# Fitting a nanobody to a ricin B lectin domain

How does a binder grip a surface with few large side chains? The site examined here, on a ricin B lectin domain-containing protein from Rhizoctonia solani, mixes short strands with glycine-rich loops. Its scattered nonpolar groups can be covered, but any polar side chain or backbone group buried along the way needs a hydrogen-bond partner.

The binder is a 118-residue nanobody. All complexes here are modeled, and every binding outcome is a prediction drawn from them.

Target sequence: MSLSAGVYRIKNVDSGTYLVLPSSAKDTVIVCAAAPATDKKSLWRLVPSGGKFKLKNLEFNQECTIQGTTYAVAAASGYEWNFLSAGSGAHYIDSGINGVVIQKQKAELGAVTGANHQKWVFETAK

Starting nanobody: QVQLQESGGGLVQAGGSLRLSCAASGYTSSIYSMGWYRQAPGKEREFVAAISRGGRTAYADSVKGRFTISRDNAKNTVYLQMNSLKPEDTAVYYCAALVEGEPYTAYWGQGTQVTVSS

Folding the sequences together gives this model.
């Protein structure tokens, strides 16, 4: 099922924890952590961009981008992400190099294997 | 279904080169991307390189600048050129393909052994 623009919490299927931007410092690595539903550090706006989406953090108003080919990090202007069906309402967060996706709890990049740590459930805020 | 067959592994001296191939067969028109992973004894399988349908590439930091992934669309084959090989590159190398669908599904080859002697 394709995603629409809106505000979401983004839950890792493997850990059950959420994508969080822990600080506003430049190049802060995005992580997975437990977070209350009201914590704006765990809230992300999906902003349409070029047939894909940017991910904008609501606490710090920074966007998810790539540092080299290794980590998902915060920046003033983010990367355009593609969301690929991973089944059961989950998605891969694809880097625009098709099949290289956000994975694991220190958000890093890797080729899709079908592992649960690569799959993300987008829970509508509220 | 997609079937993947790796070839080109072997024994090589440190500093040497190898070229791995992965031929895809079956329902190949739906392949979204292909890539390589490796697994050394006692370690978890790790990402090495990937190439998208559009030709964009990605590499693990540990191989960047030494390994090159490429694709021959006419043969549904991807290649991994491995240069400046080190003993720590010793592993079984697996080809993987991500196939479009609901859900997108990953398929794996059987693997090919690469051994780099010091």
């Amino acid at each position: 099922m394709s995603l629409s623009a809106g505000v979401y919490r983004i839950k890792n299927v493997d850990s059950g924890t959420y994508l969080v931007l822990p600080s506003s410092a430049k190049d802060t690595v995005i992580v997975c952590a437990a977070a209350p539903a009201t914590d704006k550090k765990s809230l992300w706006r999906l902003v349409p961009s070029g047939g894909k989406f940017k991910l904008k953090n609501l606490e710090f108003n920074q966007e998810c981008t790539i540092q080299g080919t290794t980590y998902a990090v915060a920046a003033a202007s983010g990367y355009e992400w593609n969301f690929l069906s991973a089944g059961s309402g989950a998605h891969y967060i694809d880097s625009g190099i098709n099949g290289v996706v956000i994975q694991k709890q220190k958000a890093e990049l890797g080729a899709v294997t079908g592992a649960n740590h690569q799959k993300w459930v987008f829970e509508t805020a509220k | 279904q997609v079937q993947l067959q790796e070839s080109g592994g072997g024994l090589v001296q440190a500093g040497g080169s190898l070229r791995l191939s992965c031929a895809a067969s079956g329902y190949t028109s739906s392949i979204y991307s292909m890539g390589w992973y490796r697994q050394a004894p006692g370690k978890e399988r790790e990402f090495v390189a990937a190439i998208s349908r559009g030709g964009r590439t990605a590499y693990a930091d540990s191989v960047k600048g030494r390994f090159t992934i490429s694709r021959d669309n006419a043969k549904n084959t991807v290649y991994l050129q491995m240069n400046s090989l080190k003993p720590e590159d010793t592993a079984v190398y697996y080809c993987a393909a991500l196939v479009e669908g609901e859900p997108y599904t990953a398929y794996w080859g059987q693997g090919t052994q690469v051994t780099v002697s010091s």

Numbering runs sequentially along each chain, without an antibody numbering scheme. Edits are always in the binder, and each variant is compared with the parent sequence, the best design up to that point.

## CDR3 against the target's strands

Q: What does E102R+Y104W+T105P+A106F do in CDR3?

A: The variant scores below the parent sequence. In the parent, E102 hydrogen-bonds to target S85, Y104 lies against target L84, S85 and Y92 while pairing backbones with S85, and A106 touches target T113. T105 has no lasting contact. Charge reversal, added bulk or proline's rigidity could each disturb the loop, but the variant has no reliable modeled placement to tell them apart.

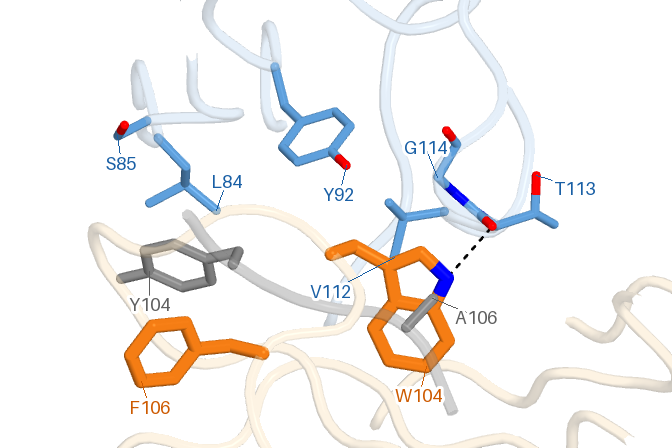
Y104W and A106F near target L84, S85, Y92 and T113, with old side chains gray, new ones orange and target residues blue. Throughout, dashed lines are the polar contacts of just the one model drawn; the description keeps to bonds found in a majority of the models.

Q: How does L98F, near the start of CDR3, fare alone?

A: It is predicted to weaken binding. Binder L98 rests on target V112. Phenylalanine keeps the nonpolar character but is larger and flatter, and may fit poorly among these particular neighbors. Its position in the complex is uncertain.

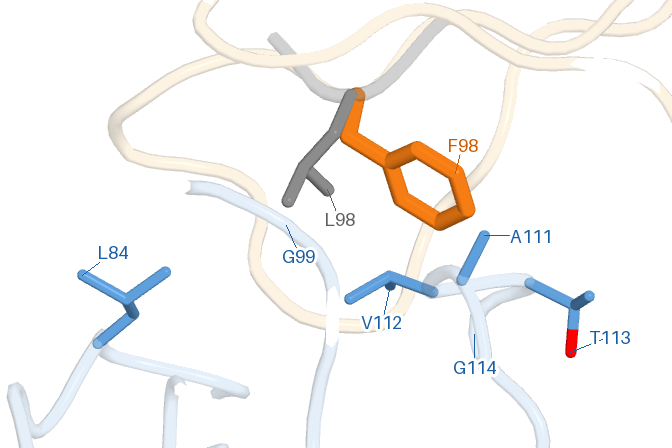
L98F overlaid on the parent's pose, near target L84, A111, V112 and T113.

Q: What follows from the CDR3 pair L98S+Y104F?

A: The pair is predicted to be harmful. Serine offers little to cover target V112, and phenylalanine removes the hydroxyl from the ring beside target L84 and Y92. Lost nonpolar contact is a plausible cause, though no dependable pose supports it.

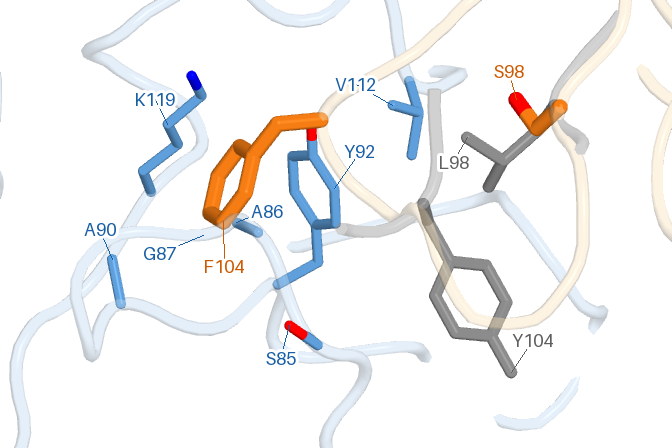
L98S and Y104F overlaid on the parent's pose, near target S85, Y92 and V112.

## CDR1, CDR2 and CDR3 across the site

Q: How does Y32S+G101I, in CDR1 and CDR3, compare?

A: It scores below the parent. Binder Y32 hydrogen-bonds to target N82, D94 and N98 and leans on L84, a reach that serine cannot match. G101 only grazes target S85, but isoleucine would restrict the backbone there. Either could matter, and the model leaves the docking unresolved.

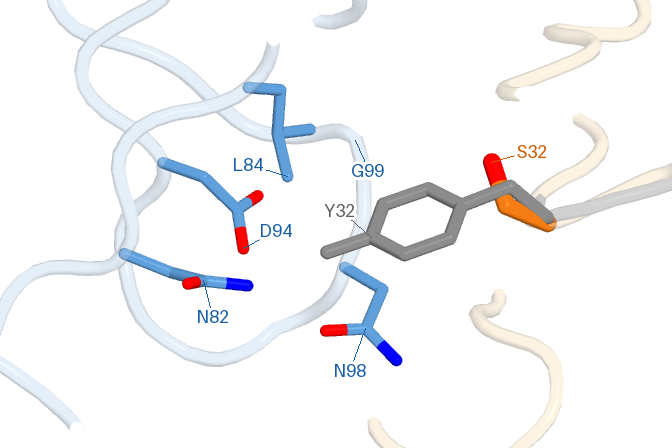
Y32S overlaid on the parent's pose, near target N82, L84, D94 and N98.

Q: What happens with R56T+E102P+P103R+Y104F, spanning CDR2 and CDR3?

A: The combination is predicted to destabilize the complex. Binder R56 only brushes target G96 and I97, whereas P103 sits on target A86 and G87. Shifting the proline to 102 removes the glutamate that bonds to target S85 and may reshape the loop leading into 104. No clear binding arrangement emerges.

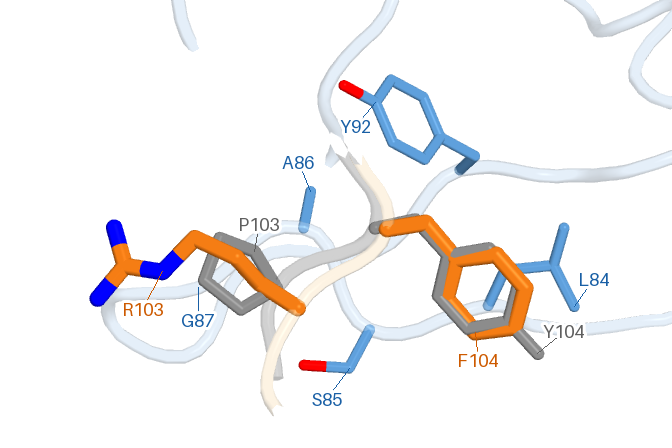
P103R and Y104F near target L84, S85, A86, G87 and Y92.

Q: What is the effect of A58M+Y104L, in CDR2 and CDR3?

A: Predicted binding weakens. Binder A58 touches target I97, and methionine needs more room there. Leucine at 104 gives up the flat ring that lies against target L84 and Y92. Without a trustworthy pose, neither edit can be singled out.

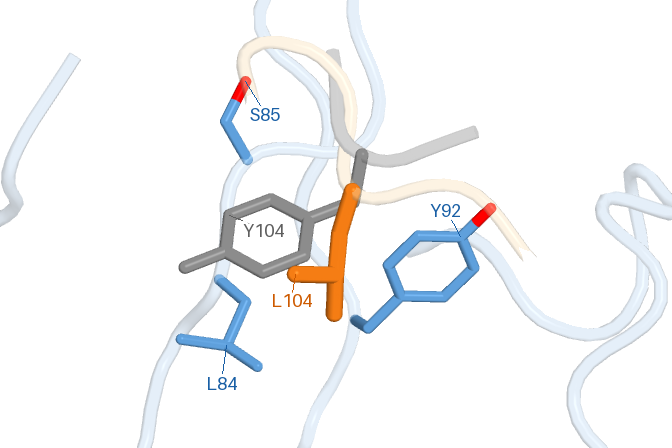
Y104L beside target L84, S85 and Y92.

Q: Where does E102P+Y104W, both in CDR3, stand?

A: It scores below the parent, with no settled placement. Proline cannot reproduce the side-chain bond from E102 to target S85, and it constrains the loop just as a larger ring arrives at 104. The cost could come from either edit or from their pairing.

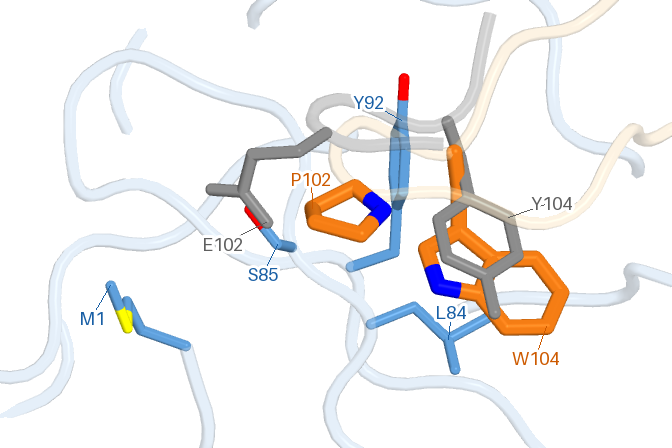
E102P and Y104W near target M1, L84, S85 and Y92.

Q: What about Y32H+R56L, in CDR1 and CDR2?

A: These edits are predicted to be harmful together. Histidine is shorter than tyrosine and may miss its partners, target N82, D94 and N98. Leucine removes a charge near target G96 and I97. The modeled docking is too uncertain to test either idea.

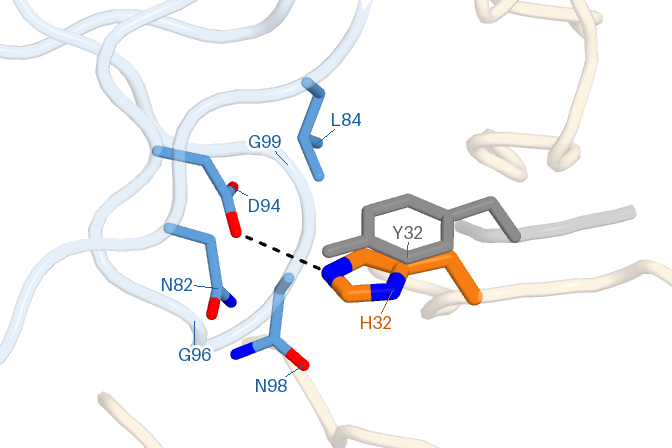
Y32H near target N82, L84, D94 and N98.

Q: How does S33Y+L98F+Y104W+A106I, in CDR1 and CDR3, turn out?

A: It is predicted to strengthen binding and becomes the parent sequence. Binder S33 bonded to the backbone of target N98, while Y33 spreads over N98, G99 and V112. F98 reaches beyond target V112 to L84 and Y92, and I106 covers V112 as well as T113. W104 keeps target L84 and the backbone pairing with S85, but leaves Y92.

Elsewhere, binder Y37 gains a bond to the target V112 backbone and A58 meets target N98, while Y32 loses its contacts with target N82, L84 and D94. The new side chains appear to form a joint nonpolar cover over L84 and V112. Since L98F alone scores lower, as do the earlier combinations containing Y104W, context evidently matters.

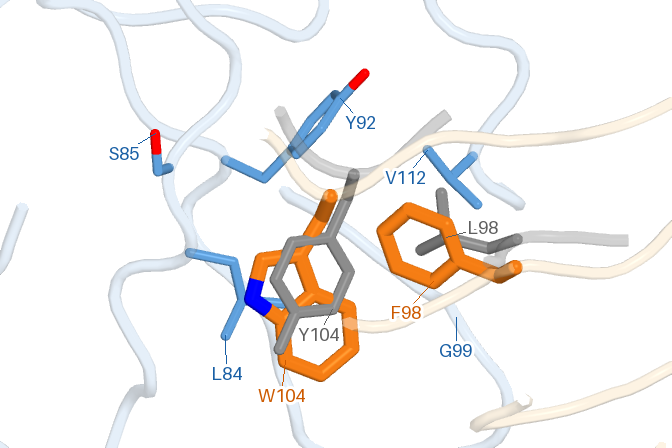
L98F and Y104W near target L84, S85, Y92 and V112.

## CDR2 and the tip of CDR3

Q: What does S52D+R56F do in CDR2?

A: It scores far below the parent. Binder S52 now bonds to target N98 through both side chain and backbone, and R56 does so through its backbone. D52 keeps only the backbone bond, and F56 hardly reaches N98. Thinning the polar network around this asparagine probably explains the drop.

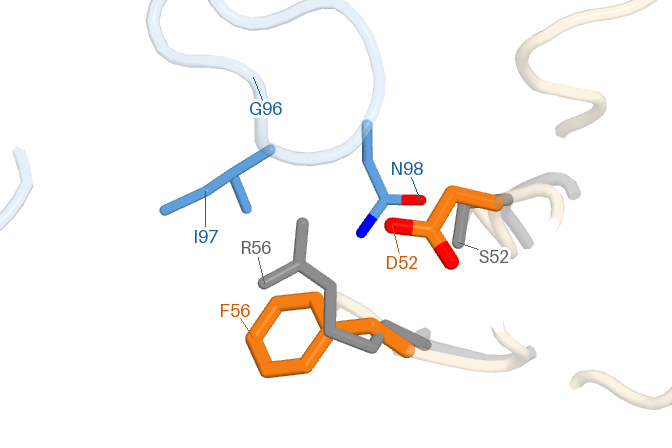
S52D and R56F near target G96, I97 and N98.

Q: What comes of A50W+I51N, at the base of CDR2?

A: The pair is predicted to destabilize the complex greatly, and no credible pose is found. Both original residues only skim target N98. Tryptophan may be too large for the gap, while asparagine replaces an isoleucine that usually supports the nanobody's own core.

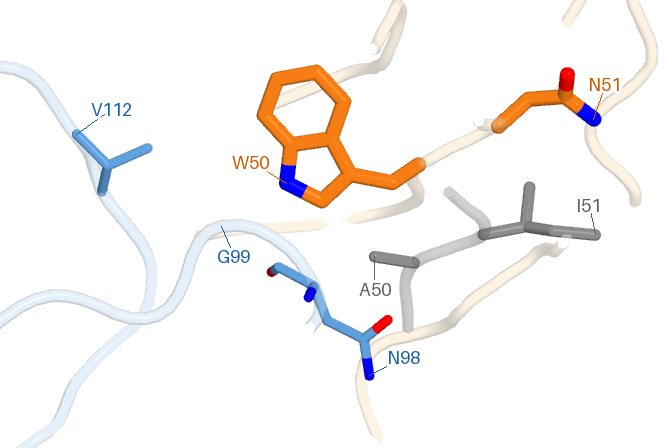
A50W and I51N near target N98, G99 and V112.

Q: How does A50S+P103I, in CDR2 and CDR3, perform?

A: It is predicted to be helpful, and both edits carry forward. S50 turns a glancing contact with target N98 into a hydrogen bond while adding little bulk. I103 lies on target A86 and G87, as proline did. Binder E102 gives up side-chain bonds to target M1 and S85 and engages S85 through its backbone instead. The new bond to N98 is a likely contributor, though neither edit is tested alone.

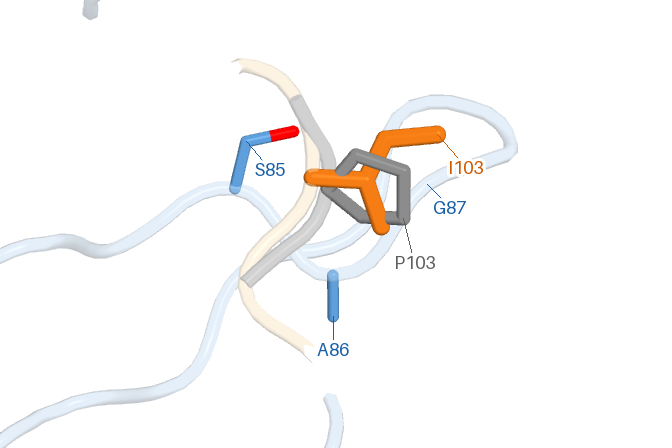
P103I beside target S85, A86 and G87.

## Around target N98

Q: What is the result of S50R in CDR2?

A: Predicted binding weakens sharply, and the complex is poorly defined. Serine bonds to target N98 at short range. Arginine can also donate hydrogen bonds, but it is long and charged. Together with the tryptophan variant, this suggests that position 50 has little spare room.

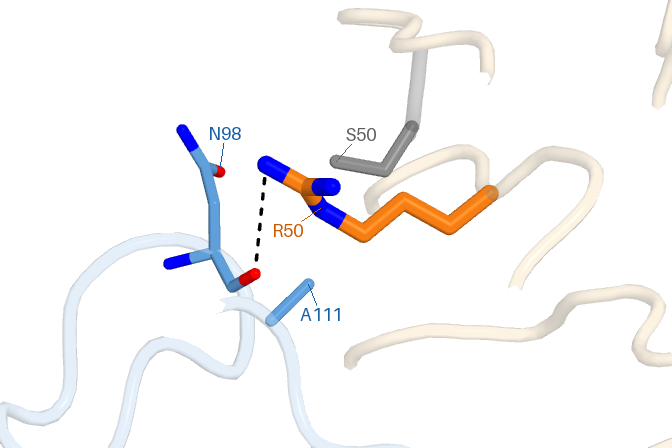
S50R near target N98 and A111.

Q: And Y33R in CDR1?

A: This variant scores far below the parent and cannot be placed with confidence. Y33 lays a ring across target N98, G99 and V112. Arginine would put a flexible, charged group on that uncharged patch, which probably suits it poorly.

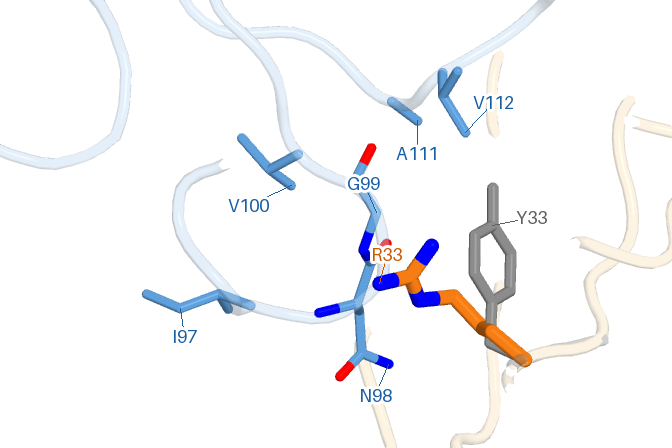
Y33R overlaid on the parent's pose, near target N98, G99 and V112.

Q: What does A58L do on the flank of CDR2?

A: It is predicted to stabilize the complex and joins the parent sequence. Alanine and leucine both rest against target N98, so no new partner explains the gain. Leucine may simply fill the space more fully. The earlier methionine here came with Y104L in a different parent, so it does not establish a size limit.

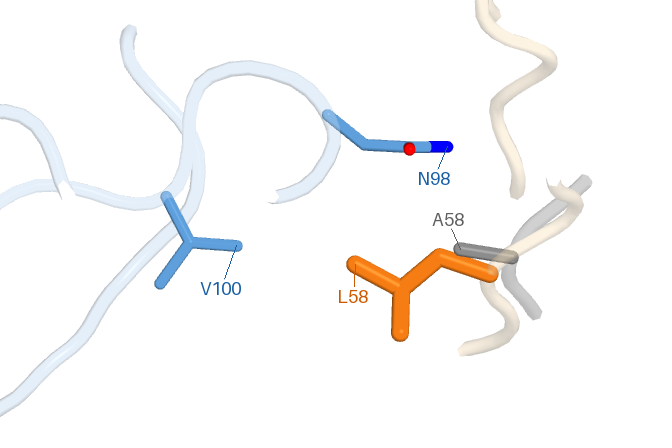
A58L beside target N98 and V100.

Q: What is the effect of Y32D+Y33F in CDR1?

A: The pair is predicted to be very harmful and is not kept. In this parent, Y32 again bonds to target D94, and also to the G96 backbone. D32 holds no stable contact, perhaps because it is short and shares the charge of D94. F33 stays on target N98 and G99 but loses V112, including the backbone bond that tyrosine made. Binder F98 also leaves target L84 and Y92, and new contacts from W104 to target Y92 and V112, and from Y37 to V112, apparently fail to compensate.

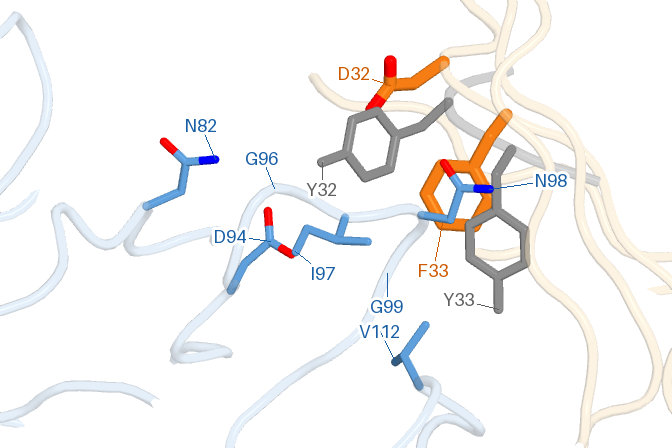
Y32D and Y33F near target D94, G96, N98 and V112.

## The assembled interface

The best design carries S33Y+A50S+A58L+L98F+P103I+Y104W+A106I. It scores far above the starting nanobody, and its interface is modeled with confidence.

Final sequence: QVQLQESGGGLVQAGGSLRLSCAASGYTSSIYYMGWYRQAPGKEREFVASISRGGRTLYADSVKGRFTISRDNAKNTVYLQMNSLKPEDTAVYYCAAFVEGEIWTIYWGQGTQVTVSS

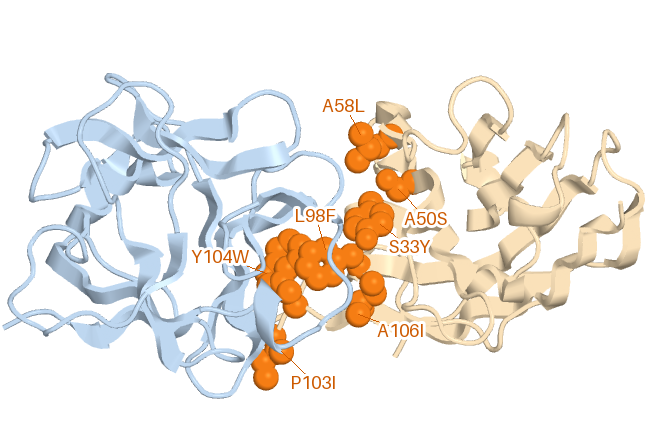
The final complex, with the target pale blue, the binder pale orange and side chains that differ from the start as orange spheres.

The predictions favor a nonpolar cover over target L84, Y92, V112 and T113, supplied jointly by binder F98, W104 and I106 alongside Y33. Framework residues Y37, F47 and W108 extend it across target A111 and T113. At the CDR3 tip, binder 102 and 104 bond to target S85 through their backbones, while isoleucine at 103 covers A86 and G87.

On the polar side, they favor surrounding target N98 with a small hydrogen-bonding residue at binder 50, the original S52 and R56, and leucine at 58. Tyrosines suit binder 32 and 33, reaching target D94 and the backbones of G96 and V112.

The predictions argue against bulk at 50, arginine at 33, replacing Y32 with shorter side chains and stripping bonds from target N98. They also disfavor the variants that introduce proline into CDR3. Much of this evidence comes from combined edits, so side chains on this surface are best judged together with their neighbors.